# Antibody Fv variants against an ArsR family transcriptional regulator

Target, an ArsR family transcriptional regulator: MCNNHGRENRCGKFGERIRKLKGLTKALHCPTRWDIIDIIGRGEAKTKEIRQGMKNRGYGLSNPGLYYHLSELKDAGVIEVSGYVEEGRGAPEKKWKLAREKIEIDLVGSGE

Starting Fv, numbered sequentially along each chain: VH: QVQLQQSGADLVRPGASVKLSCTASGFTITKTNMHWVKQRPEQGLEWIGRIYPGDGDTKYAPKFQDKATLTADTSSNTAYLQLSSLTSEDTAVYYCGRGWFIESWGQGTTLTVSS VL: DIVMTQSQKLMSTSVGDRVSITCKASQIVDDYLAWYQQKPGQSPKPLIYLASLRHTGVPDRFTGSGSGTDFTLTINNVQSDDLADYFCLQAFTPPLTFGAGTKLELK

Modelled complex:
Amino acid sequence: MCNNHGRENRCGKFGERIRKLKGLTKALHCPTRWDIIDIIGRGEAKTKEIRQGMKNRGYGLSNPGLYYHLSELKDAGVIEVSGYVEEGRGAPEKKWKLAREKIEIDLVGSGE
Amino acid sequence: QVQLQQSGADLVRPGASVKLSCTASGFTITKTNMHWVKQRPEQGLEWIGRIYPGDGDTKYAPKFQDKATLTADTSSNTAYLQLSSLTSEDTAVYYCGRGWFIESWGQGTTLTVSS
Amino acid sequence: DIVMTQSQKLMSTSVGDRVSITCKASQIVDDYLAWYQQKPGQSPKPLIYLASLRHTGVPDRFTGSGSGTDFTLTINNVQSDDLADYFCLQAFTPPLTFGAGTKLELK
């Protein structure tokens, strides 16, 4: 979190960018989530396929545990829902894709 | 091309029953949910219910539980809405729809209940 | 039953404007929300599913947003062809329920 050093609103000038960066670092510091990113890859993956891929990599994730990781990645803008499939009469199963393949932050303005 | 072709307009008397049809092309109804929706100008859109023709399972909105019966004939790729004990309140346009989010709609069938 | 409330029944706009149509659910519906456009004498036309995904053939100027209970359909650069009724639908749990609609008309 940005420390104002006793000054109000210093972080507000860059508030949205700083908030997004904090979300990204929280989401991406977890090794478990990098395995999820790798299973999704450049295509799409159903939730069941991600679960099986994590199991194949030796994880014993509960359903709530997997949903927690997916939620953290989604809220940070790393992954997004790309659609759904109907597999039977019940609620549809979501498909996931990467929202981006890389993250870039310009620390210095253009022209450098 | 996905299409839902509904039966033509119908004029019926109070107390009768009617069976409306919705024939699908471009997909097989056994692999999706099929919905029925009622529309009246003052009442907007009302979900009647849905059927999953793959196993015949149905769900109905409570107000239509004793009014509507949803069936399907998989050999003709057709879904049906039967309405019983018709009253003037059943005068409406009825739509069939495909998919969980009702992503394809039929053209609608106008039902008029008049003495 | 989950009540879907579209608080604006009628919105007046001009060609080229940005319009936001809101829909509020009485209970959490996650992102199981769809938007439809309907013109007189026609069946509803699907616009958005899963709160934010456009159906095939829907122009980019239609965007959906929100999750949980509060949802918005935004129309950028409104065209005369966009003058219609707009309905939301929750598909989270039966009975599926529609909003009462928002009519978009020209100023």
């Amino acid at each position: 979190m940005c420390n104002n050093h006793g000054r109000e609103n210093r972080c507000g000038k860059f508030g949205e960018r700083i908030r997004k960066l904090k979300g990204l670092t929280k989401a991406l510091h977890c090794p478990t989530r990098w395995d999820i990113i790798d299973i999704i890859g450049r295509g799409e993956a159903k939730t069941k396929e991600i679960r099986q891929g994590m199991k194949n990599r030796g994880y014993g994730l509960s359903n709530p545990g997997l949903y927690y990781h997916l939620s953290e990645l989604k809220d940070a803008g790393v992954i997004e829902v790309s659609g759904y499939v109907e597999e039977g009469r019940g609620a549809p199963e979501k498909k996931w894709k990467l929202a981006r393949e890389k993250i870039e932050i310009d620390l210095v303005g253009s022209g450098e | 091309q996905v299409q839902l072709q509904q039966s033509g307009a119908d004029l019926v008397r109070p107390g009768a029953s009617v069976k409306l049809s919705c024939t699908a092309s471009g997909f097989t109804i056994t692999k999706t949910n099929m919905h029925w929706v009622k529309q009246r100008p003052e009442q907007g859109l009302e979900w009647i219910g849905r059927i999953y023709p793959g196993d015949g399972d149905t769900k109905y909105a409570p107000k239509f539980q004793d009014k509507a019966t949803l069936t399907a004939d998989t050999s003709s790729n057709t879904a049906y809405l039967q309405l019983s004990s018709l009253t003037s309140e059943d005068t409406a346009v009825y739509y069939c729809g495909r998919g969980w989010f009702i992503e394809s709609w039929g053209q609608g069938t106008t039902l008029t209940v008049s003495s | 039953d989950i009540v879907m409330t579209q608080s604006q029944k009628l919105m007046s706009t001009s060609v080229g404007d940005r319009v936001s149509i809101t829909c509020k659910a009485s209970q959490i519906v996650d992102d199981y929300l769809a938007w439809y456009q309907q013109k007189p004498g026609q069946s509803p036309k699907p616009l958005i599913y899963l709160a934010s995904l456009r159906h095939t053939g829907v122009p980019d100027r239609f965007t959906g947003s929100g999750s949980g209970t509060d949802f918005t359909l935004t129309i950028n650069n409104v065209q005369s062809d966009d003058l219609a009724d707009y309905f939301c639908l929750q598909a989270f749990t039966p009975p599926l329920t529609f909003g009462a609609g928002t009519k978009l008309e020209l100023k």

All structures and binding effects were predicted from modelled interfaces, not measured.

## Design 1: H:G99D, H:F101I, H:E103V

These changes lay in CDR-H3 (H: and L: mark the binder's heavy and light chains; target residues are unprefixed). H:G99 grazed E86, while H:F101 and H:E103 lay against the strand residue Y84, the glutamate also hydrogen-bonding to it. The variant was predicted to bind less strongly than the starting design. No reliable pose emerged, but Y84 may have lost support, and aspartate could repel E86.

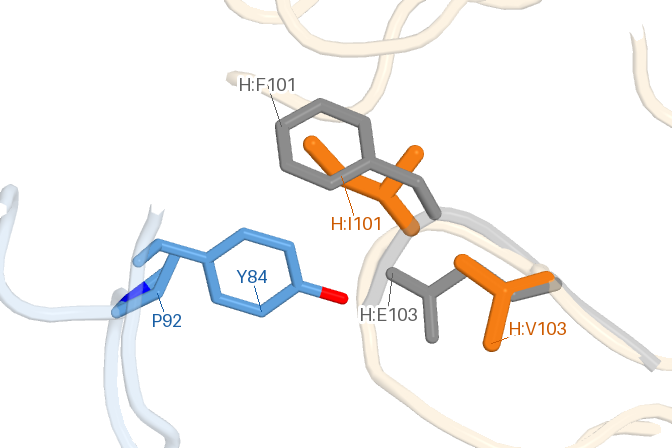
H:F101I and H:E103V overlaid on the earlier pose near Y84 and P92, with old side chains gray, new ones orange and target residues blue. The close-ups each come from a single predicted structure, whose polar contacts are dashed; some don't hold up in repeat predictions, and the text doesn't count them.

## Design 2: H:Y52N, H:F101T

H:Y52 in CDR-H2 rested on the loop residues G88 and R89, and H:F101 on Y84. After these changes, the binder was predicted to hold the target far more loosely than the incumbent, still the starting design. Its pose was uncertain; losing both aromatic surfaces may have been costly.

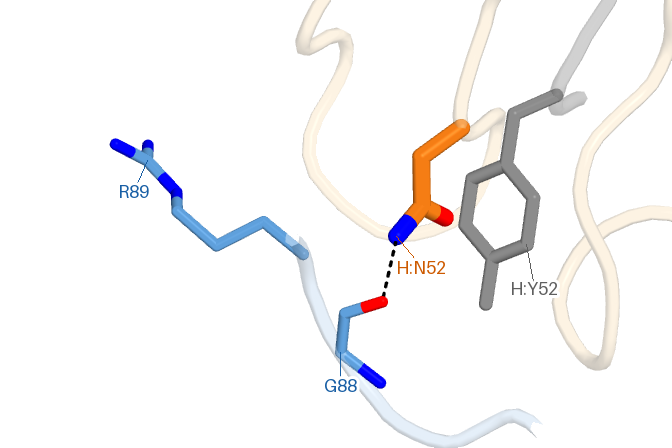
H:Y52N beside G88 and R89.

## Design 3: H:D57F

H:D57 in CDR-H2 lay against R89 and formed a salt bridge with it. Predicted binding improved, and this design became the incumbent. Phenylalanine kept the packing without the bridge, and the like-charged H:R50 no longer crowded R89. An aromatic face can stack on arginine, and H:D55 still supplied a countercharge, which may explain the gain.

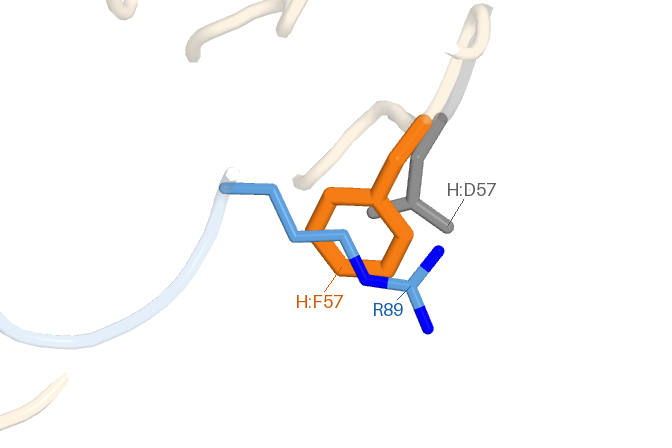
H:D57F beside R89.

## Design 4: H:Y52L, L:D31P, L:L50Q

H:Y52 covered G88 and R89, L:D31 in CDR-L1 paired with helical K74 and strand residue K94, and L:L50 in CDR-L2 contacted G83 and Y84. The variant was expected to bind much less strongly. It could not be placed with confidence, though proline necessarily forfeited the salt bridges.

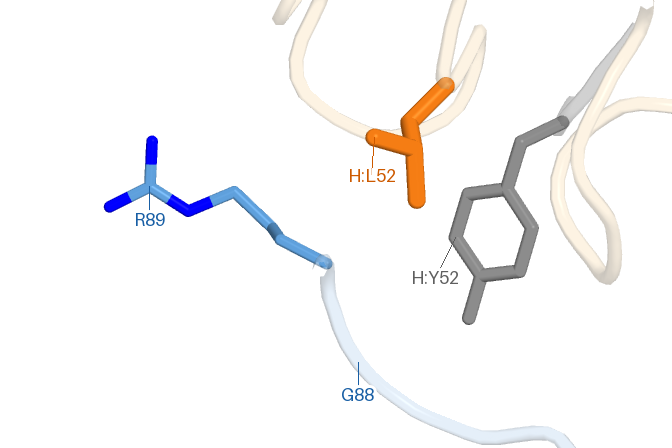
H:Y52L beside G88 and R89.

## Design 5: H:Y52T, L:D31E

These changes replaced the tyrosine over G88 and R89 and the aspartate bridging K74 and K94. The modelled grip was looser than the incumbent's. L:E31 kept both bridges, but H:T52 reached only G88. Reduced coverage of R89 may have outweighed new hydrogen bonds from H:N33 and L:Y32.

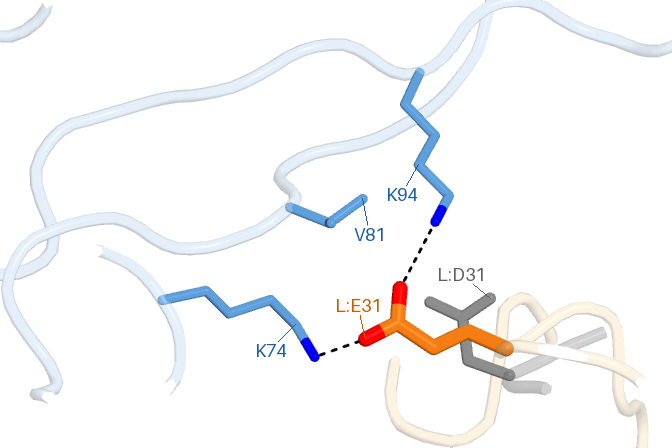
L:D31E with K74, V81 and K94.

## Design 6: H:Y52N, H:F101M, H:E103F

H:Y52 adjoined G88 and R89, while H:F101 and H:E103 engaged Y84. Predicted binding suffered greatly. With no dependable pose, the cause remained unclear, although phenylalanine could not replace the glutamate's hydrogen bond.

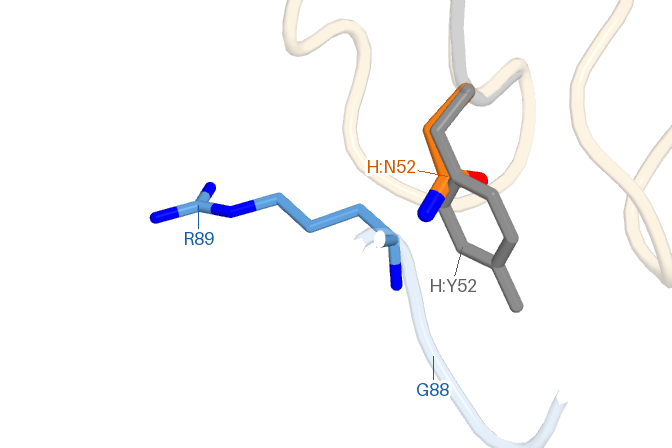
H:Y52N overlaid on the earlier pose near G88 and R89.

## Design 7: H:Y52E, H:G99H, H:E103W

Besides H:Y52 on G88 and R89, this design altered H:G99, which skimmed Y84 and E86, and H:E103, a hydrogen-bond partner of Y84. The variant was predicted to bind far less strongly. Its placement was unresolved; the added bulk may have crowded CDR-H3.

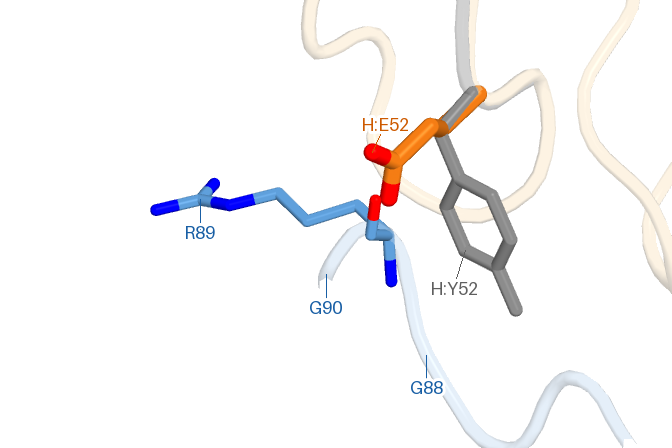
H:Y52E overlaid on the earlier pose near G88, R89 and G90.

## Design 8: H:Y52Q, H:G99R

H:Y52 lay on G88 and R89, whereas H:G99 had only marginal contact with Y84 and E86. After both changes, the binder was expected to hold on more tightly, and it became the incumbent. H:Q52 hydrogen-bonded to the G88 backbone while still touching R89. H:R99 hydrogen-bonded to Y84 and lay against both it and E86, and H:R50 gained a bond to the R89 backbone. Long polar side chains plausibly suited this exposed surface, though neither change was isolated.

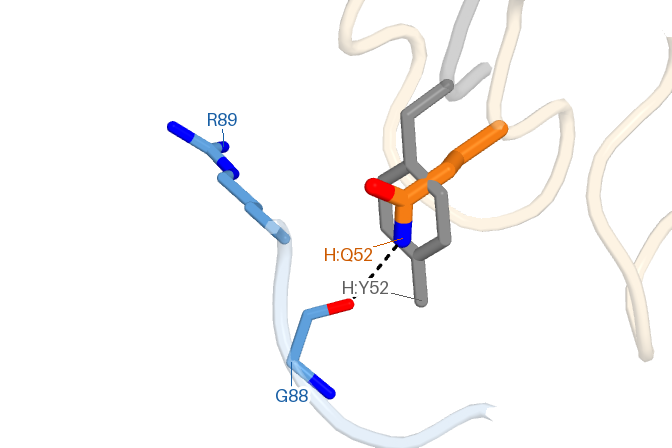
H:Y52Q beside G88 and R89.

## Design 9: H:F57D, H:R99G

These reversions removed the phenylalanine on R89 and the arginine spanning Y84 and E86. Computed binding fell sharply. H:D57 regained its salt bridge, but H:G99 made little contact and H:Q52 lost its bond to G88. The glutamine's contribution may therefore have depended on these other positions.

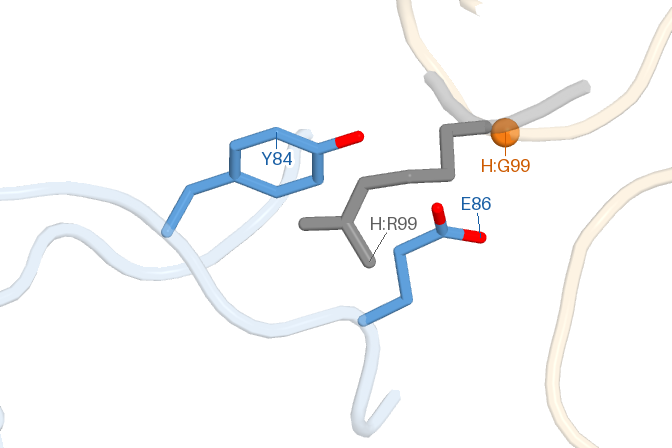
H:R99G with Y84 and E86.

## Design 10: H:N33A, L:D30Y, L:Y32I

H:N33 in CDR-H1 bonded to E86 through backbone and side chain. In CDR-L1, L:D30 paired with K94, and L:Y32 lay against P92 and K94 while bonding to the P92 backbone. The variant was predicted to bind much more weakly. H:A33 kept only the backbone bond, and neither new light-chain residue made lasting contact, suggesting losses on both sides of the loop.

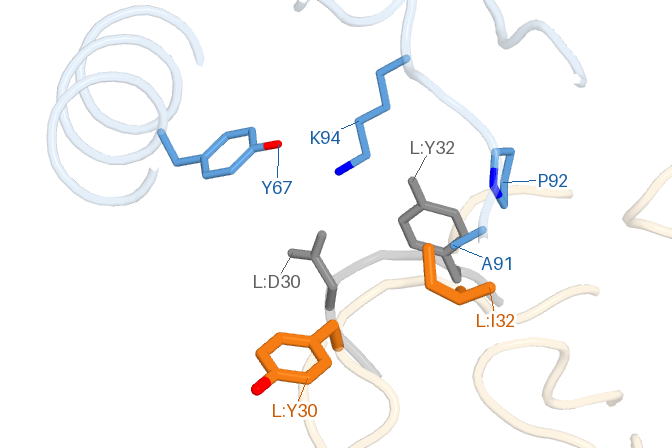
L:Y32I and L:D30Y with Y67, A91, P92 and K94.

## Design 11: H:N33P, H:F57L

H:N33 hydrogen-bonded to E86, and H:F57 covered R89. The binder was then predicted to hold on more loosely than the incumbent. Both replacements scarcely reached their partners, and H:T32 and H:R50 lost hydrogen bonds. Proline lacks a backbone NH and leucine a flat ring, so either could have contributed.

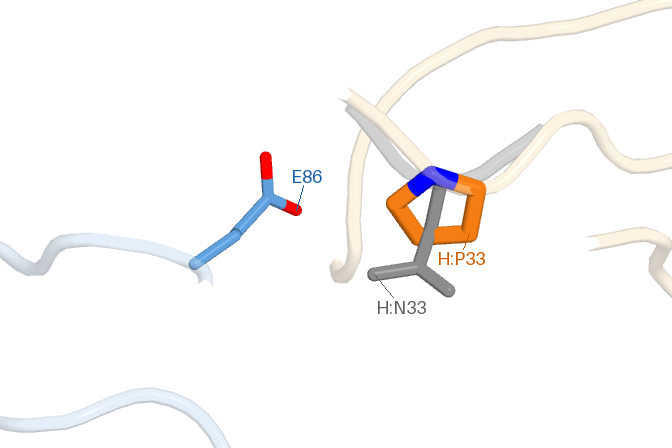
H:N33P beside E86.

## Design 12: H:Q52L, H:D55E, H:W100M

H:Q52 engaged G88 and R89, and H:D55 formed a salt bridge with R89. H:W100 in CDR-H3 spanned Y84, E86, G90, A91 and P92. Modelled binding suffered badly. H:L52 touched only G88, H:E55 disengaged, and H:M100 retained just P92 and the backbone bond to E86. Methionine apparently could not replace the broad indole, although the polar losses may also have mattered.

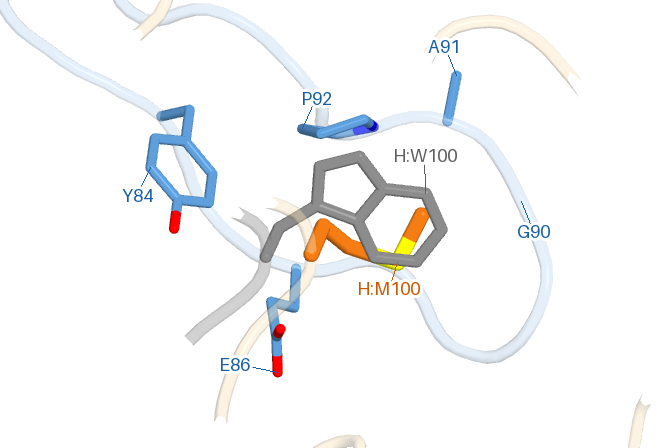
H:W100M with Y84, E86, G90, A91 and P92.

## Design 13: H:T32N, H:D55E, H:W100F

H:T32 in CDR-H1 hydrogen-bonded to E86, H:D55 paired with R89, and H:W100 lay across Y84 and the loop. The variant was expected to bind less strongly. H:N32 only brushed E86, and H:E55 touched G88 without bridging to R89. H:F100 kept Y84, P92 and the backbone bond but missed G90 and A91, suggesting that the smaller ring covered too little.

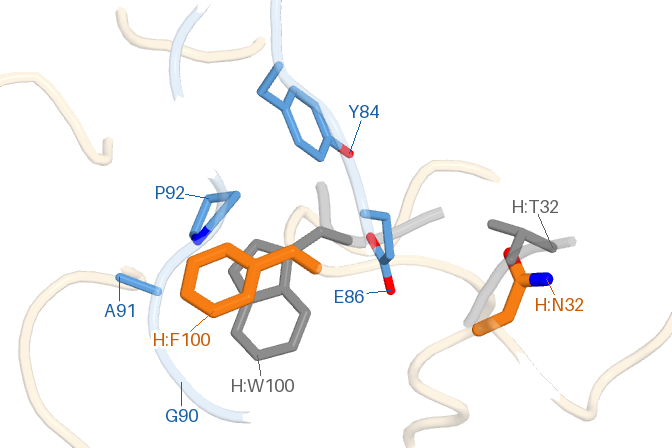
H:W100F and H:T32N with Y84, E86, G90, A91 and P92.

## Design 14: H:R50W, H:R99F, L:D30L

H:R50 in CDR-H2 bonded to the R89 backbone, H:R99 engaged Y84 and E86, and L:D30 paired with K94. The predicted hold became far looser. H:W50 settled on R89 and G90, L:L30 met Y67, and H:F99 hardly touched E86. The new packing apparently failed to repay the lost polar interactions.

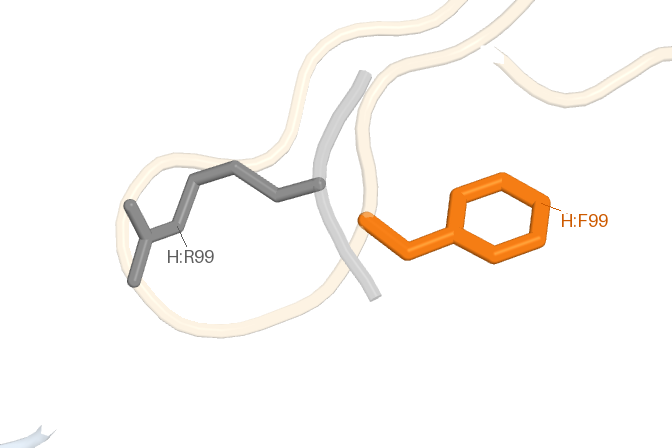
H:R99F, with the old binder overlaid on the new pose and no target residue near enough to draw.

## Design 15: H:T32I, L:Y32V, L:L50V

H:T32 bonded to E86, L:Y32 engaged P92 and K94, and L:L50 rested on G83 and Y84. Predicted binding declined steeply. H:I32 lost the hydrogen bond, L:V32 had no stable contact, and L:V50 touched V81 instead. The valines were probably too short to preserve the original packing.

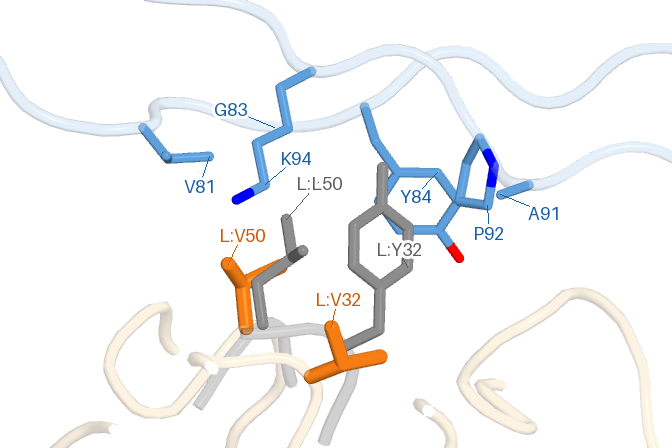
L:L50V and L:Y32V with V81, G83, Y84, A91, P92 and K94.

## Design 16: H:N33H, L:D31E, L:P94D

H:N33 bonded to E86, L:D31 bridged K74 and K94, and L:P94 in CDR-L3 had no persistent contact. The variant was predicted to bind more strongly and became the incumbent. H:H33 kept both bonds to E86, added packing there and bonded to the G88 backbone. L:E31 retained its bridges and also lay against K74, while L:D94 stayed out of contact. Greater reach at H:33 and L:31 may have helped, but no change could be credited alone.

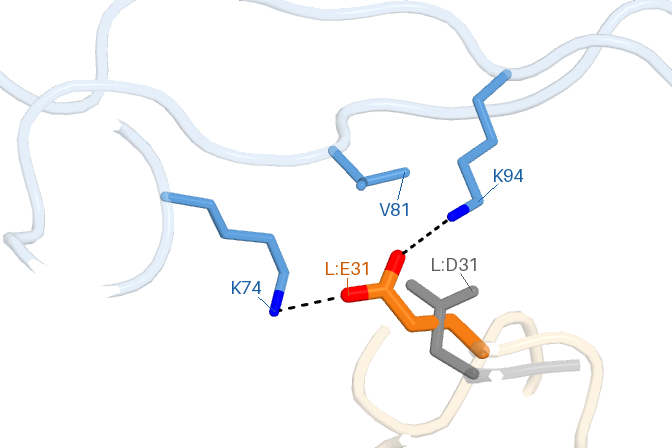
L:D31E with K74, V81 and K94.

## Design 17: H:F57S, L:Y32P, L:L50M

H:F57 covered R89, L:Y32 contacted A91, P92 and K94, and L:L50 lay on G83 and Y84. Afterwards, the binder was expected to hold on far more loosely than the incumbent. H:S57 and L:P32 lost contact, L:M50 shifted to K94, and H:R50 and H:D55 released R89. Removing both rings probably outweighed the heavy chain's added contacts with Y84.

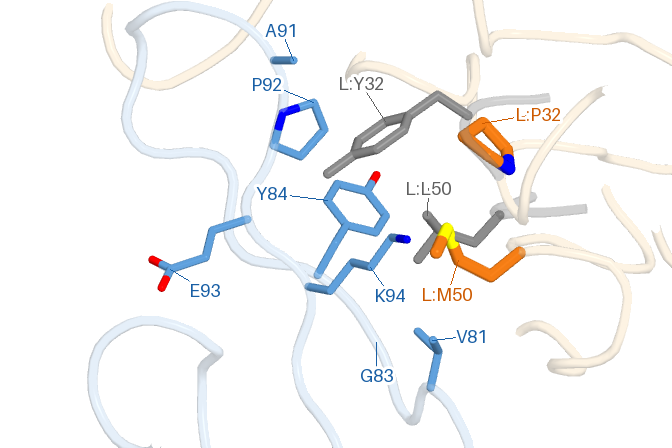
L:L50M and L:Y32P with V81, G83, Y84, A91, P92, E93 and K94.

## Final design and target preferences

Design 16 was best overall, carrying H:N33H, H:Y52Q, H:D57F, H:G99R, L:D31E and L:P94D. Its predicted binding far exceeded that of the starting design, with moderate confidence in the interface.

Final sequence: VH: QVQLQQSGADLVRPGASVKLSCTASGFTITKTHMHWVKQRPEQGLEWIGRIQPGDGFTKYAPKFQDKATLTADTSSNTAYLQLSSLTSEDTAVYYCGRRWFIESWGQGTTLTVSS VL: DIVMTQSQKLMSTSVGDRVSITCKASQIVDEYLAWYQQKPGQSPKPLIYLASLRHTGVPDRFTGSGSGTDFTLTINNVQSDDLADYFCLQAFTDPLTFGAGTKLELK

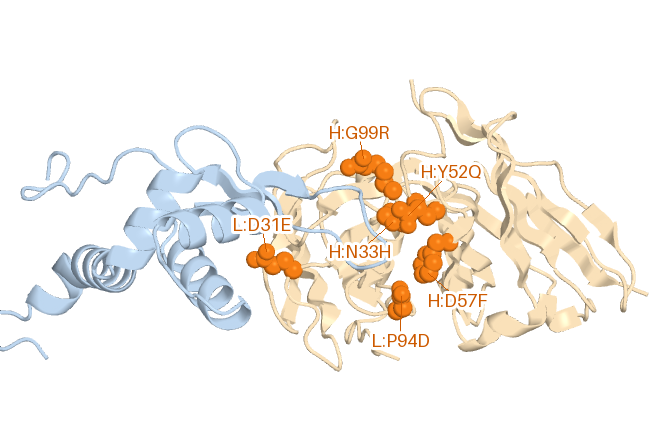
The final complex, with the target pale blue, the binder pale orange and side chains differing from the start as orange spheres.

The predictions favored aromatic packing and polar anchors around Y84 and the E86–P92 loop. Y84 was held by H:W100, H:F101, L:Y49 and L:L50, with a hydrogen bond from H:R99. E86 suited hydrogen-bond donors at H:32 and H:33, and P92 the broad rings of H:W100 and L:Y32. R89 favored phenylalanine at H:57, aspartate at H:55 and a backbone bond from H:R50. Acidic residues at L:30 and L:31 matched K94, with L:31 also reaching K74. At H:52, glutamine was the only replacement found in an improved design, though it made no clear contact in the final model.

The predictions disfavored shrinking H:W100, H:F57 or L:Y32, lengthening H:D55, placing proline at H:33 and trading polar anchors for hydrophobic residues. Only H:D57F was tested alone, so the other preferences were inferred from combined changes.